A binder for this YCII-related domain-containing protein faces a chemically mixed site. Helices and strands present nonpolar and aromatic surfaces, while the adjoining loops carry acidic and other polar groups. The problem is to cover the former without leaving buried polar atoms short of partners. All structures here are computed, and all outcomes are judgments of those modelled interfaces rather than measurements.

Target sequence: MTQYLLAVHHSEDDETPSPDEMQKAYRQVDEFNKELQASGAWVFAGGLHPPSSATVVRSQGGDVLTTDGPFAETKEQLGGFWIIEVADLDAALSWAGKASAACMGPVEVRPFQEEPDA

Starting nanobody (VHH) sequence: QVQLQESGGGLVQAGGSLRLSCAASGSTSSIKLYGWYRQAPGKEREFVATINNKGSIEYADSVKGRFTISRDNAKNTVYLQMNSLKPEDTAVYYCAVVARSFYPFLGYELYWGQGTQVTVSS

A model of the two together, with the target as the first chain:
């Protein structure tokens, strides 16, 4: 069993969903989350505040520097994520397809590094 | 958070006109789209019109040429001018707003007004 990040990205270039599309998306995300939890693959999930709420902190030369805004000024920004635990990448990609359909957006799948046995 | 206050509904004779207004308050800079929907007794809520921040407008086929959506950005208000009204336009009309939000996974949030009654007599 391996943990995977399923990261949802939003773009400023995205077309704004209609009220009908929003209501469908609410239902689809709720159903997806319930299905994921019932499968036992759910580890954690959360939505993030907009990139304008971000701060970058660097420790350089004994000083701590902070910069407002996201790490990279890009059109696409992380909006939320799931952490899931499944058998392999094929299983993670299957869940990510459902997540992408529900969220109406791209989902980046990245495996977690395995921890050594204690 | 976005709050919506609707006005302008009422009773009107067939062939008449009404202008609905919906004033938005709160986090209005996050608003990306305004919409009007309606629900007649015993029917599902149906799409009437939308206008987005880029000025793109869509209408339901049943209202094209009769209804006009517009907005006043300075007042954060959307309007629906309804002309050549028919008895079948009788419904509760709802203002809707889609705003940029921290709602998990979607990046948007949908807000509804309380609704305003429009009654068209024959």
């Amino acid at each position: 069993m391996t943990q995977y990040l399923l990261a949802v990205h939003h773009s400023e270039d995205d077309e704004t969903p209609s009220p009908d599309e929003m209501q469908k998306a609410y239902r689809q995300v709720d159903e997806f989350n319930k299905e994921l939890q019932a499968s036992g693959a759910w580890v954690f999930a959360g939505g993030l505040h907009p990139p304008s709420s971000a701060t970058v902190v660097r420790s350089q030369g004994g000083d701590v520097l902070t910069t407002d805004g996201p790490f990279a000024e890009t059109k696409e920004q992380l909006g939320g994520f799931w952490i899931i635990e499944v058998a392999d990448l094929d299983a993670a990609l299957s869940w990510a397809g459902k997540a992408s359909a529900a969220c109406m957006g791209p989902v980046e799948v990245r495996p977690f590094q395995e921890e050594p046995d204690a | 958070q976005v709050q919506l206050q609707e006005s302008g509904g009422g009773l009107v004779q067939a062939g008449g006109s009404l202008r609905l207004s919906c004033a938005a308050s709160g986090s209005t800079s996050s608003i990306k789209l305004y919409g009007w929907y309606r629900q007649a007794p015993g029917k599902e809520r149906e799409f009437v019109a939308t206008i987005n921040n880029k000025g793109s407008i869509e209408y339901a086929d049943s209202v094209k040429g009769r209804f006009t959506i517009s907005r006043d950005n300075a007042k954060n208000t959307v309007y629906l001018q309804m002309n050549s009204l028919k008895p079948e336009d009788t419904a509760v009309y709802y203002c809707a707003v889609v705003a940029r939000s921290f709602y998990p996974f979607l990046g948007y949030e949908l807000y509804w007004g309380q609704g305003t009654q429009v009654t068209v007599s024959s």

Numbering runs sequentially along each chain and follows no antibody scheme. Each trial alters the template, the best design so far, and is compared with it. Replacements are always in the binder, and lie in CDR3 unless stated otherwise.

## Trial 1: Y103→V and F105→S

Y103 rests against target Y26, and F105 against target G46, F81, W82 and C103. Replacing both has a strongly negative predicted effect. V103 only grazes target G47, and S105 keeps just W82. Lost aromatic surface is a likely cause, though the two effects cannot be separated.

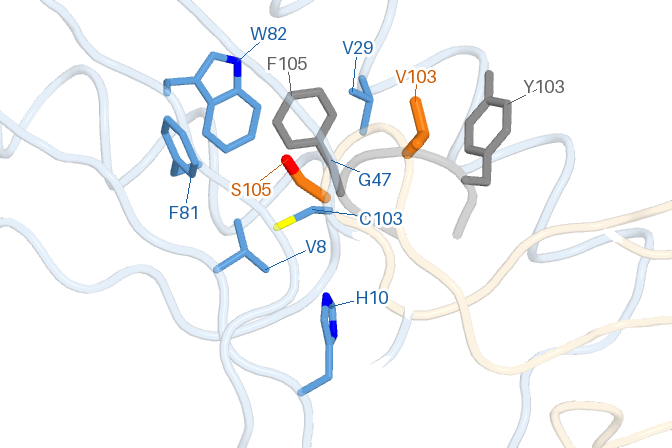
Y103→V and F105→S near target G47, F81 and W82, with old side chains in gray, new ones in orange and target residues in blue. The close-ups each come from a single predicted structure, whose polar contacts are dashed; a bond that most other predictions lack is treated as absent in the text.

## Trial 2: Y108→W

Y108 lies against target T16, P17 and M22. Tryptophan comes out ahead in the prediction and enters the template. It keeps these partners and reaches target D14 and E15, while binder V98 gains P17 and binder R100 forms a salt bridge with D14. The broader ring probably covers this loop more fully.

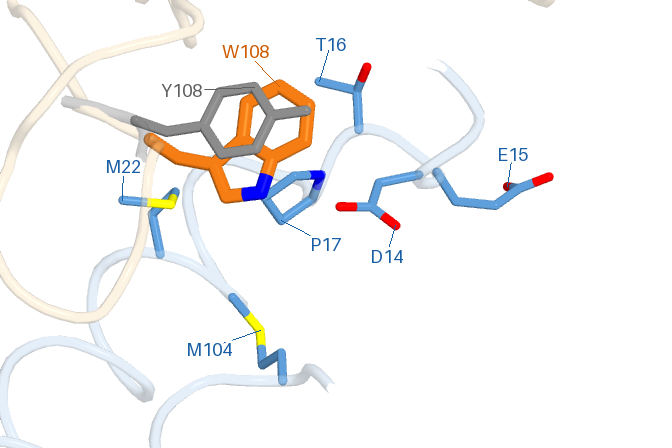
Y108→W with target D14, E15, T16, P17 and M22.

## Trial 3: L33→F and Y103→V

L33, in CDR1, touches target T16 and P19, and Y103 touches target Y26. The pair underperforms badly in silico. F33 adds target S18, but V103 merely brushes target H10, and binder W112 loses P19. Y103→V is common to both large losses so far, which makes it a suspect without isolating it.

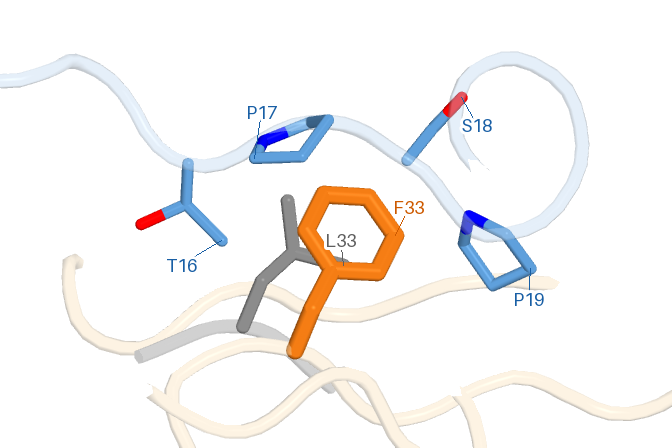
L33→F with target T16, P17, S18 and P19.

## Trial 4: P104→G

P104 sits against target G47. Glycine brings a large predicted gain and is carried forward. Its backbone hydrogen-bonds to target H10 and to the backbone of target L48. Nearby, binder F102 gains target H10 and E12, and binder Y103 trades target Y26 for H49. Proline lacks an amide hydrogen and restricts the chain, so glycine probably supplies both a donor and the freedom to position it.

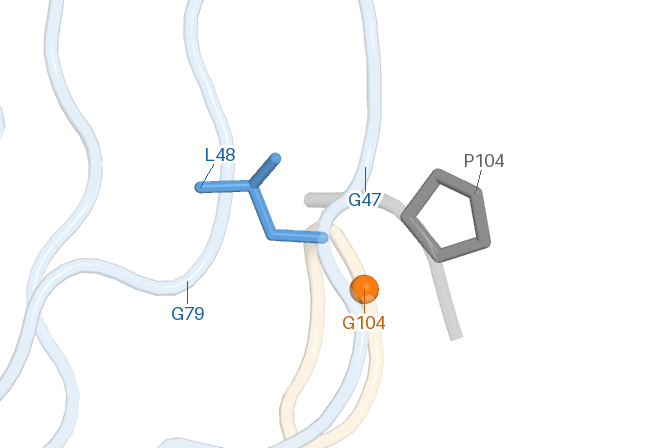
P104→G with target G47, L48 and G79.

## Trial 5: L33→I

In CDR1, L33 contacts target T16 and P19. Its isomer makes no appreciable difference to the prediction, so leucine stays. I33 retains only T16, and binder W112 also loses P19, suggesting that these particular contacts contribute little.

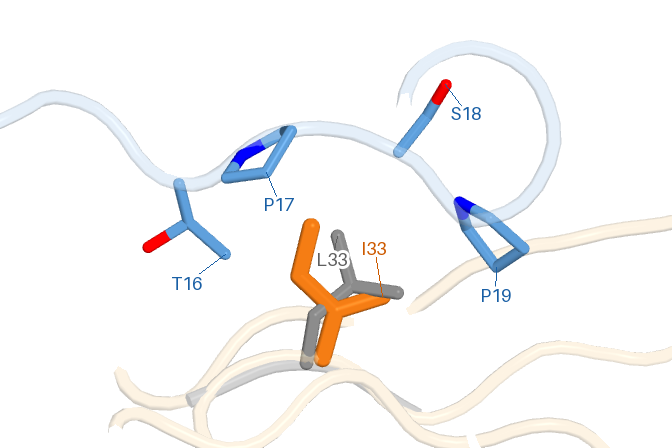
L33→I with target T16, P17, S18 and P19.

## Trial 6: F102→Y

F102 spans target H10, S11, E12, P50 and P51. Tyrosine finishes level in silico and is not adopted. It keeps H10, P50 and P51, and the added hydroxyl finds no evident hydrogen-bond partner.

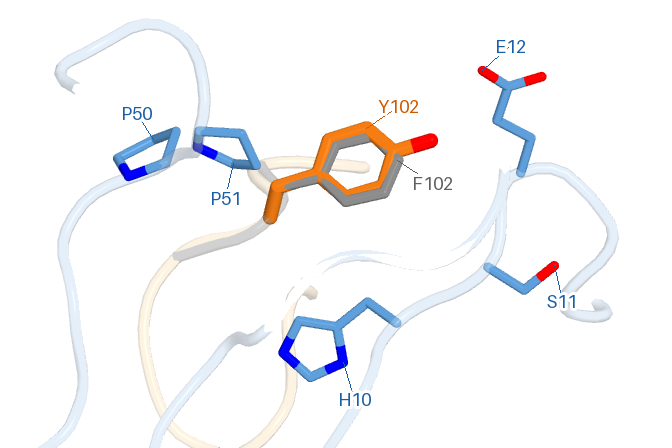
F102→Y with target H10, S11, E12, P50 and P51.

## Trial 7: F105→L

F105 now covers target A45, G46, G47, G80, F81 and W82. The predicted effect of leucine is neutral, and phenylalanine remains. L105 touches only G47, G80 and W82, so a smaller hydrophobic group apparently suffices on these strands.

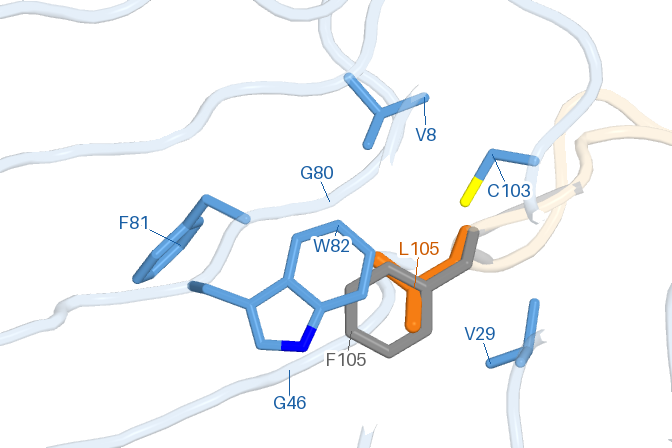
F105→L with target G46, G80, F81 and W82.

## Trial 8: L33→V and S101→G

L33 in CDR1 meets target T16 and P19, while S101 scarcely reaches target P50. The combination comes out behind in the prediction. V33 and binder W112 lose P19, and G101 remains marginal. Because isoleucine at 33 shed the same contacts harmlessly, added flexibility at 101 may be responsible, but the contacts do not settle this.

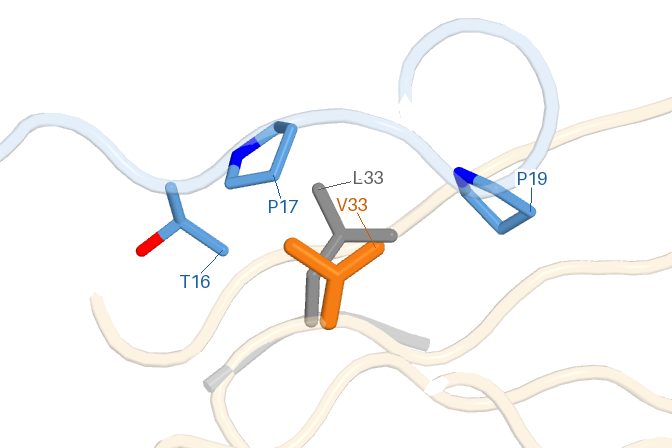
L33→V with target T16, P17 and P19.

## Trial 9: L106→F

L106 nestles against the helical target residues A25, Y26 and C103. Phenylalanine yields a predicted loss. Although it adds target V29, binder L110 loses both its side-chain contact and its backbone hydrogen bond with target Y26. The larger ring seems to gain surface at its neighbour's expense.

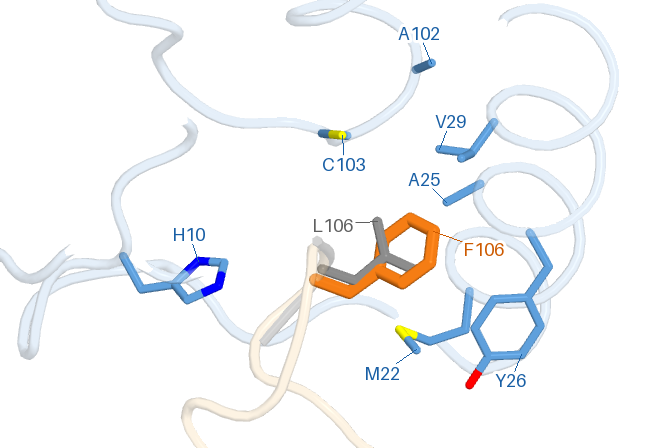
L106→F with target A25, Y26, V29 and C103.

## Trial 10: F102→W and Y103→G

F102 contacts target H10, S11, E12, P50 and P51, and Y103 contacts target H49 and P50. This design outperforms the template in silico and succeeds it. W102 exchanges P50 for target Q77, G103 makes only glancing contacts, and binder G104 gains a backbone hydrogen bond with target G79. A wider ring beside a smaller residue may let the loop settle closer, though neither replacement can be credited alone.

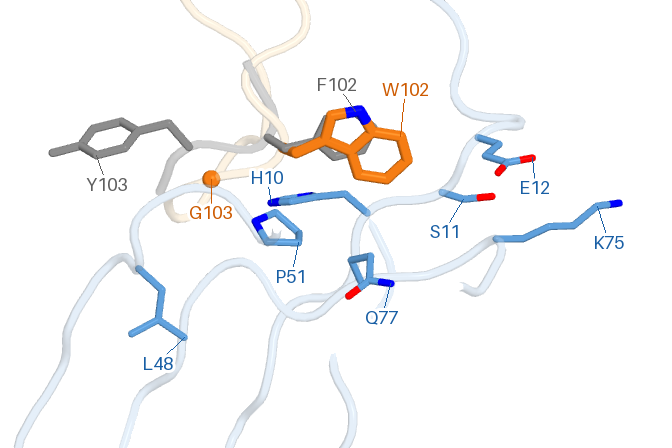
F102→W and Y103→G with target H10, S11, E12, L48, P51 and Q77.

## Trial 11: V98→M and G104→Y

V98 touches target T16, P17, P19 and M22, while the G104 backbone bonds to target H10, L48 and G79. The prediction puts the pair far behind. Both positions keep their partners, and Y104 adds target G47, but binder W102 loses Q77 and binder W108 loses D14 and E15. Extra bulk at either position may displace these tryptophans.

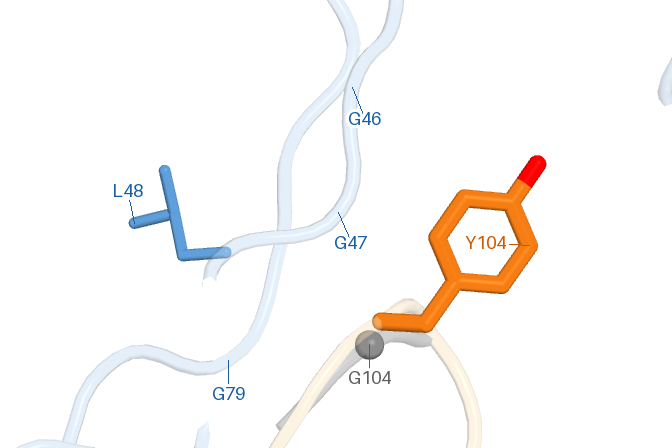
G104→Y with target G46, G47, L48 and G79.

## Trial 12: F105→R and L110→V

F105 lies against target V29, G46, G80, F81 and W82. L110 touches target P19, M22, Q23 and Y26, and hydrogen-bonds to Y26 through its backbone. A large predicted loss follows. R105 gains target V8 but gives up V29 and F81, while V110 loses Q23 and Y26, including the hydrogen bond. Either a charge in a nonpolar patch or reduced contact with the helix could account for it.

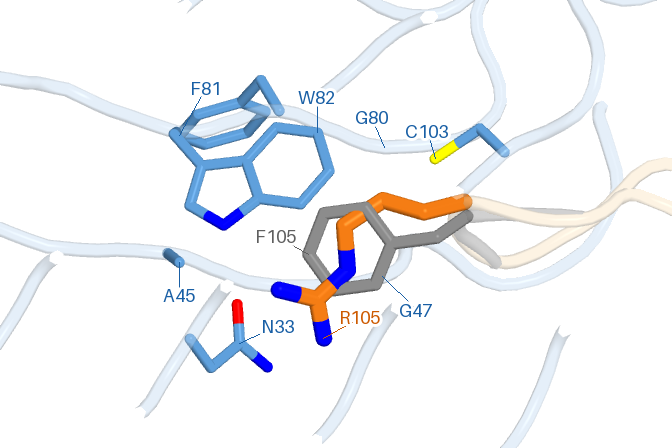
F105→R with target G47, G80, F81 and W82.

## Trial 13: L33→R

L33 of CDR1 still rests on target T16 and P19. With arginine the prediction is essentially unchanged, as is the template. R33 hydrogen-bonds to the backbone of T16 and P17 and lies along P17 and S18. These polar interactions may simply offset the lost contact with P19.

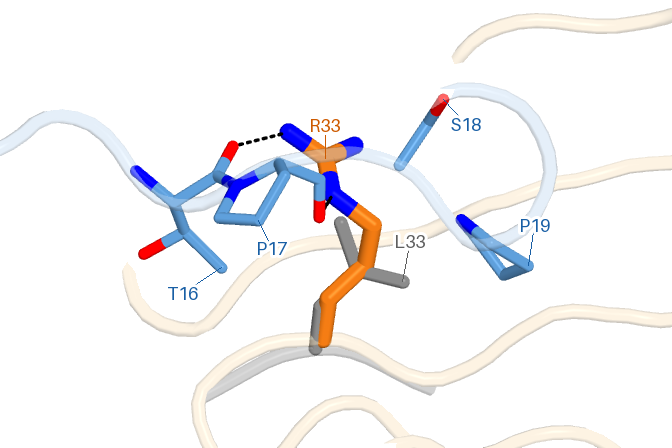
L33→R with target T16, P17, S18 and P19.

## Trial 14: G104→A and F105→L

G104 bonds to target H10, L48 and G79, and F105 covers target V29 and the strand surface around W82. Together the replacements have a strongly negative predicted effect. A104 keeps only the H10 bond, although binder G103 takes over bonding to L48, and L105 loses V29. Since F105→L alone was neutral on an earlier template, alanine is the likelier cause, perhaps by disfavoring a backbone shape accessible to glycine.

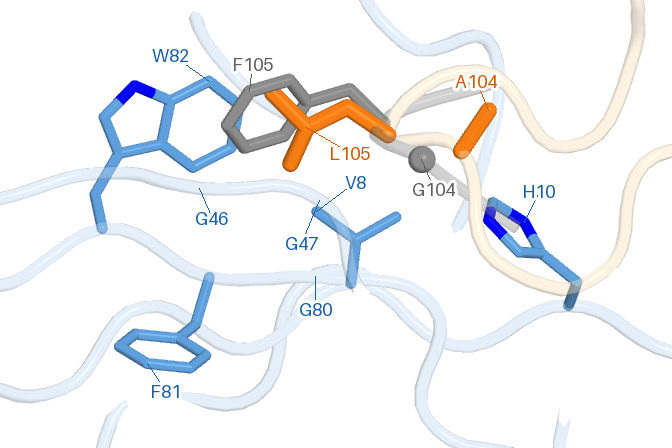
G104→A and F105→L with target H10, G46, G80, F81 and W82.

## Trial 15: G103→V

G103 skims target H10, L48, H49, P50 and G79. Valine performs comparably in silico and is not retained. Both V103 and binder W102 now touch P50. Valine is thus tolerated in this loop, so its part in the early losses, if any, probably depends on its neighbours.

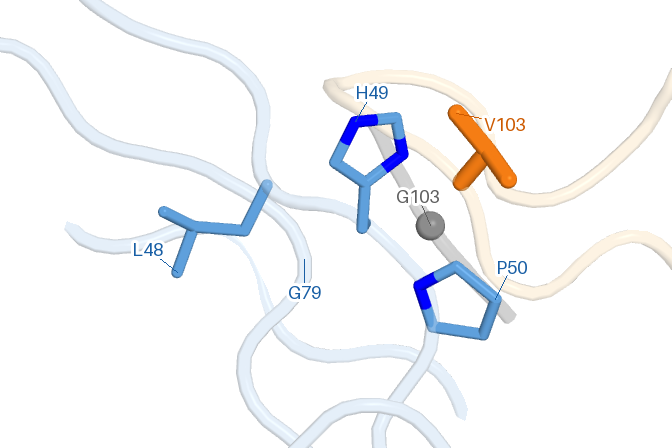
G103→V with target L48, H49, P50 and G79.

## Trial 16: G103→N

G103 again starts with only light contacts around target L48, H49 and P50. Asparagine brings neither predicted gain nor loss, and glycine stays. N103 leans on H49 and P50, and binder W102 regains P50. The position appears indifferent to the polarity of a small side chain.

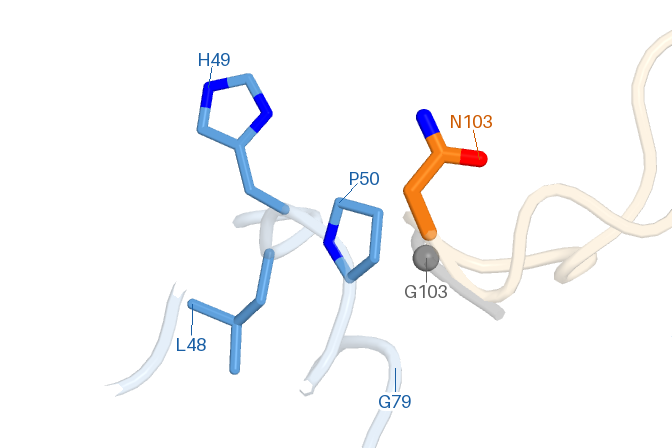
G103→N with target L48, H49, P50 and G79.

## Trial 17: G107→S

The backbone of G107 hydrogen-bonds to target H10. Serine underperforms in silico. S107 touches H10 without that bond, which passes to the backbone of binder F105, and binder W108 loses target D14. Even a small side chain seems to shift this part of the loop unfavorably.

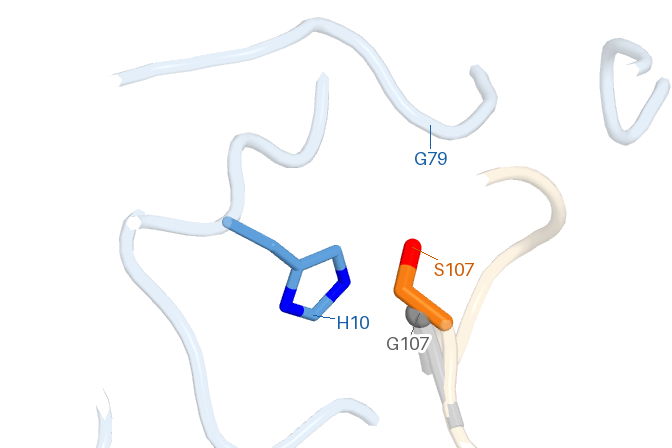
G107→S with target H10 and G79.

## Trial 18: R100→Y

R100 forms a salt bridge with target D14 and a hydrogen bond to the backbone of target S11. Tyrosine comes out far behind in the prediction. Y100 bonds to the backbone of target H10, S11 and E12, and binder K32 gains a salt bridge with E12. However, the D14 bridge disappears, binder W102 loses H10 and S11, and binder W108 loses E15. The new bonds apparently cannot repay the lost charge pairing and disturbed tryptophans.

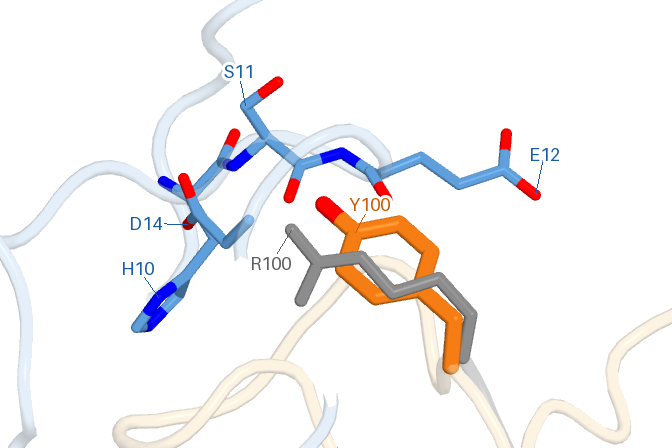
R100→Y with target H10, S11, E12 and D14.

## The resulting design

The best design is that of trial 10, carrying F102→W, Y103→G, P104→G and Y108→W. It far outperforms the starting nanobody in silico, and its interface is predicted with confidence.

Final sequence: QVQLQESGGGLVQAGGSLRLSCAASGSTSSIKLYGWYRQAPGKEREFVATINNKGSIEYADSVKGRFTISRDNAKNTVYLQMNSLKPEDTAVYYCAVVARSWGGFLGWELYWGQGTQVTVSS

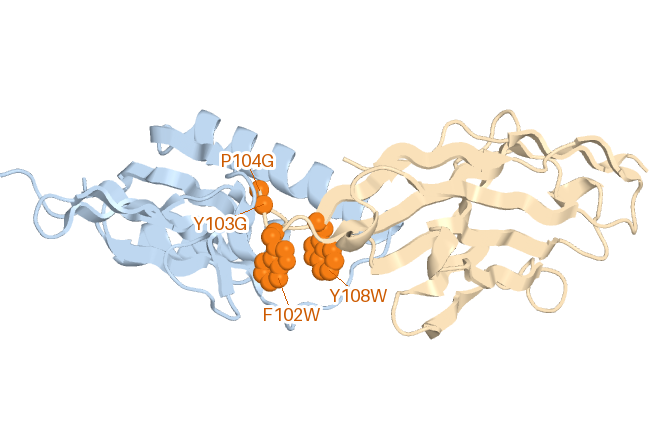
The final complex, with the target in pale blue, the binder in pale orange and side chains that differ from the start as orange spheres.

## What the target asks of a binder

The predictions favor an interface carried by CDR3, with large side chains arranged around a closely approaching backbone. Glycine at binder 104 allows hydrogen bonds to target H10, L48 and G79, and glycine at 107 allows another to H10. The target's acidic loop is suited by arginine at binder 100, paired with D14, and tryptophan at 108. Tryptophan at 102 is favored in combination with glycine at 103.

The target's strand surface around W82 accepts phenylalanine or leucine at binder 105. Leucines at 106 and 110 fit the helix bearing target Y26, with binder V98 against M22 and framework Y37 hydrogen-bonded to target D20. Binder positions 33 and 103 allow some variety, but no single replacement at either brings a predicted gain.

The predictions disfavor proline at 104, phenylalanine at 106, serine at 107 and tyrosine at 100. On the weaker evidence of paired replacements, they also discourage alanine or tyrosine at 104, serine or arginine at 105, and valine at 110. Added contacts tend not to help when they cost neighbouring residues their established partners.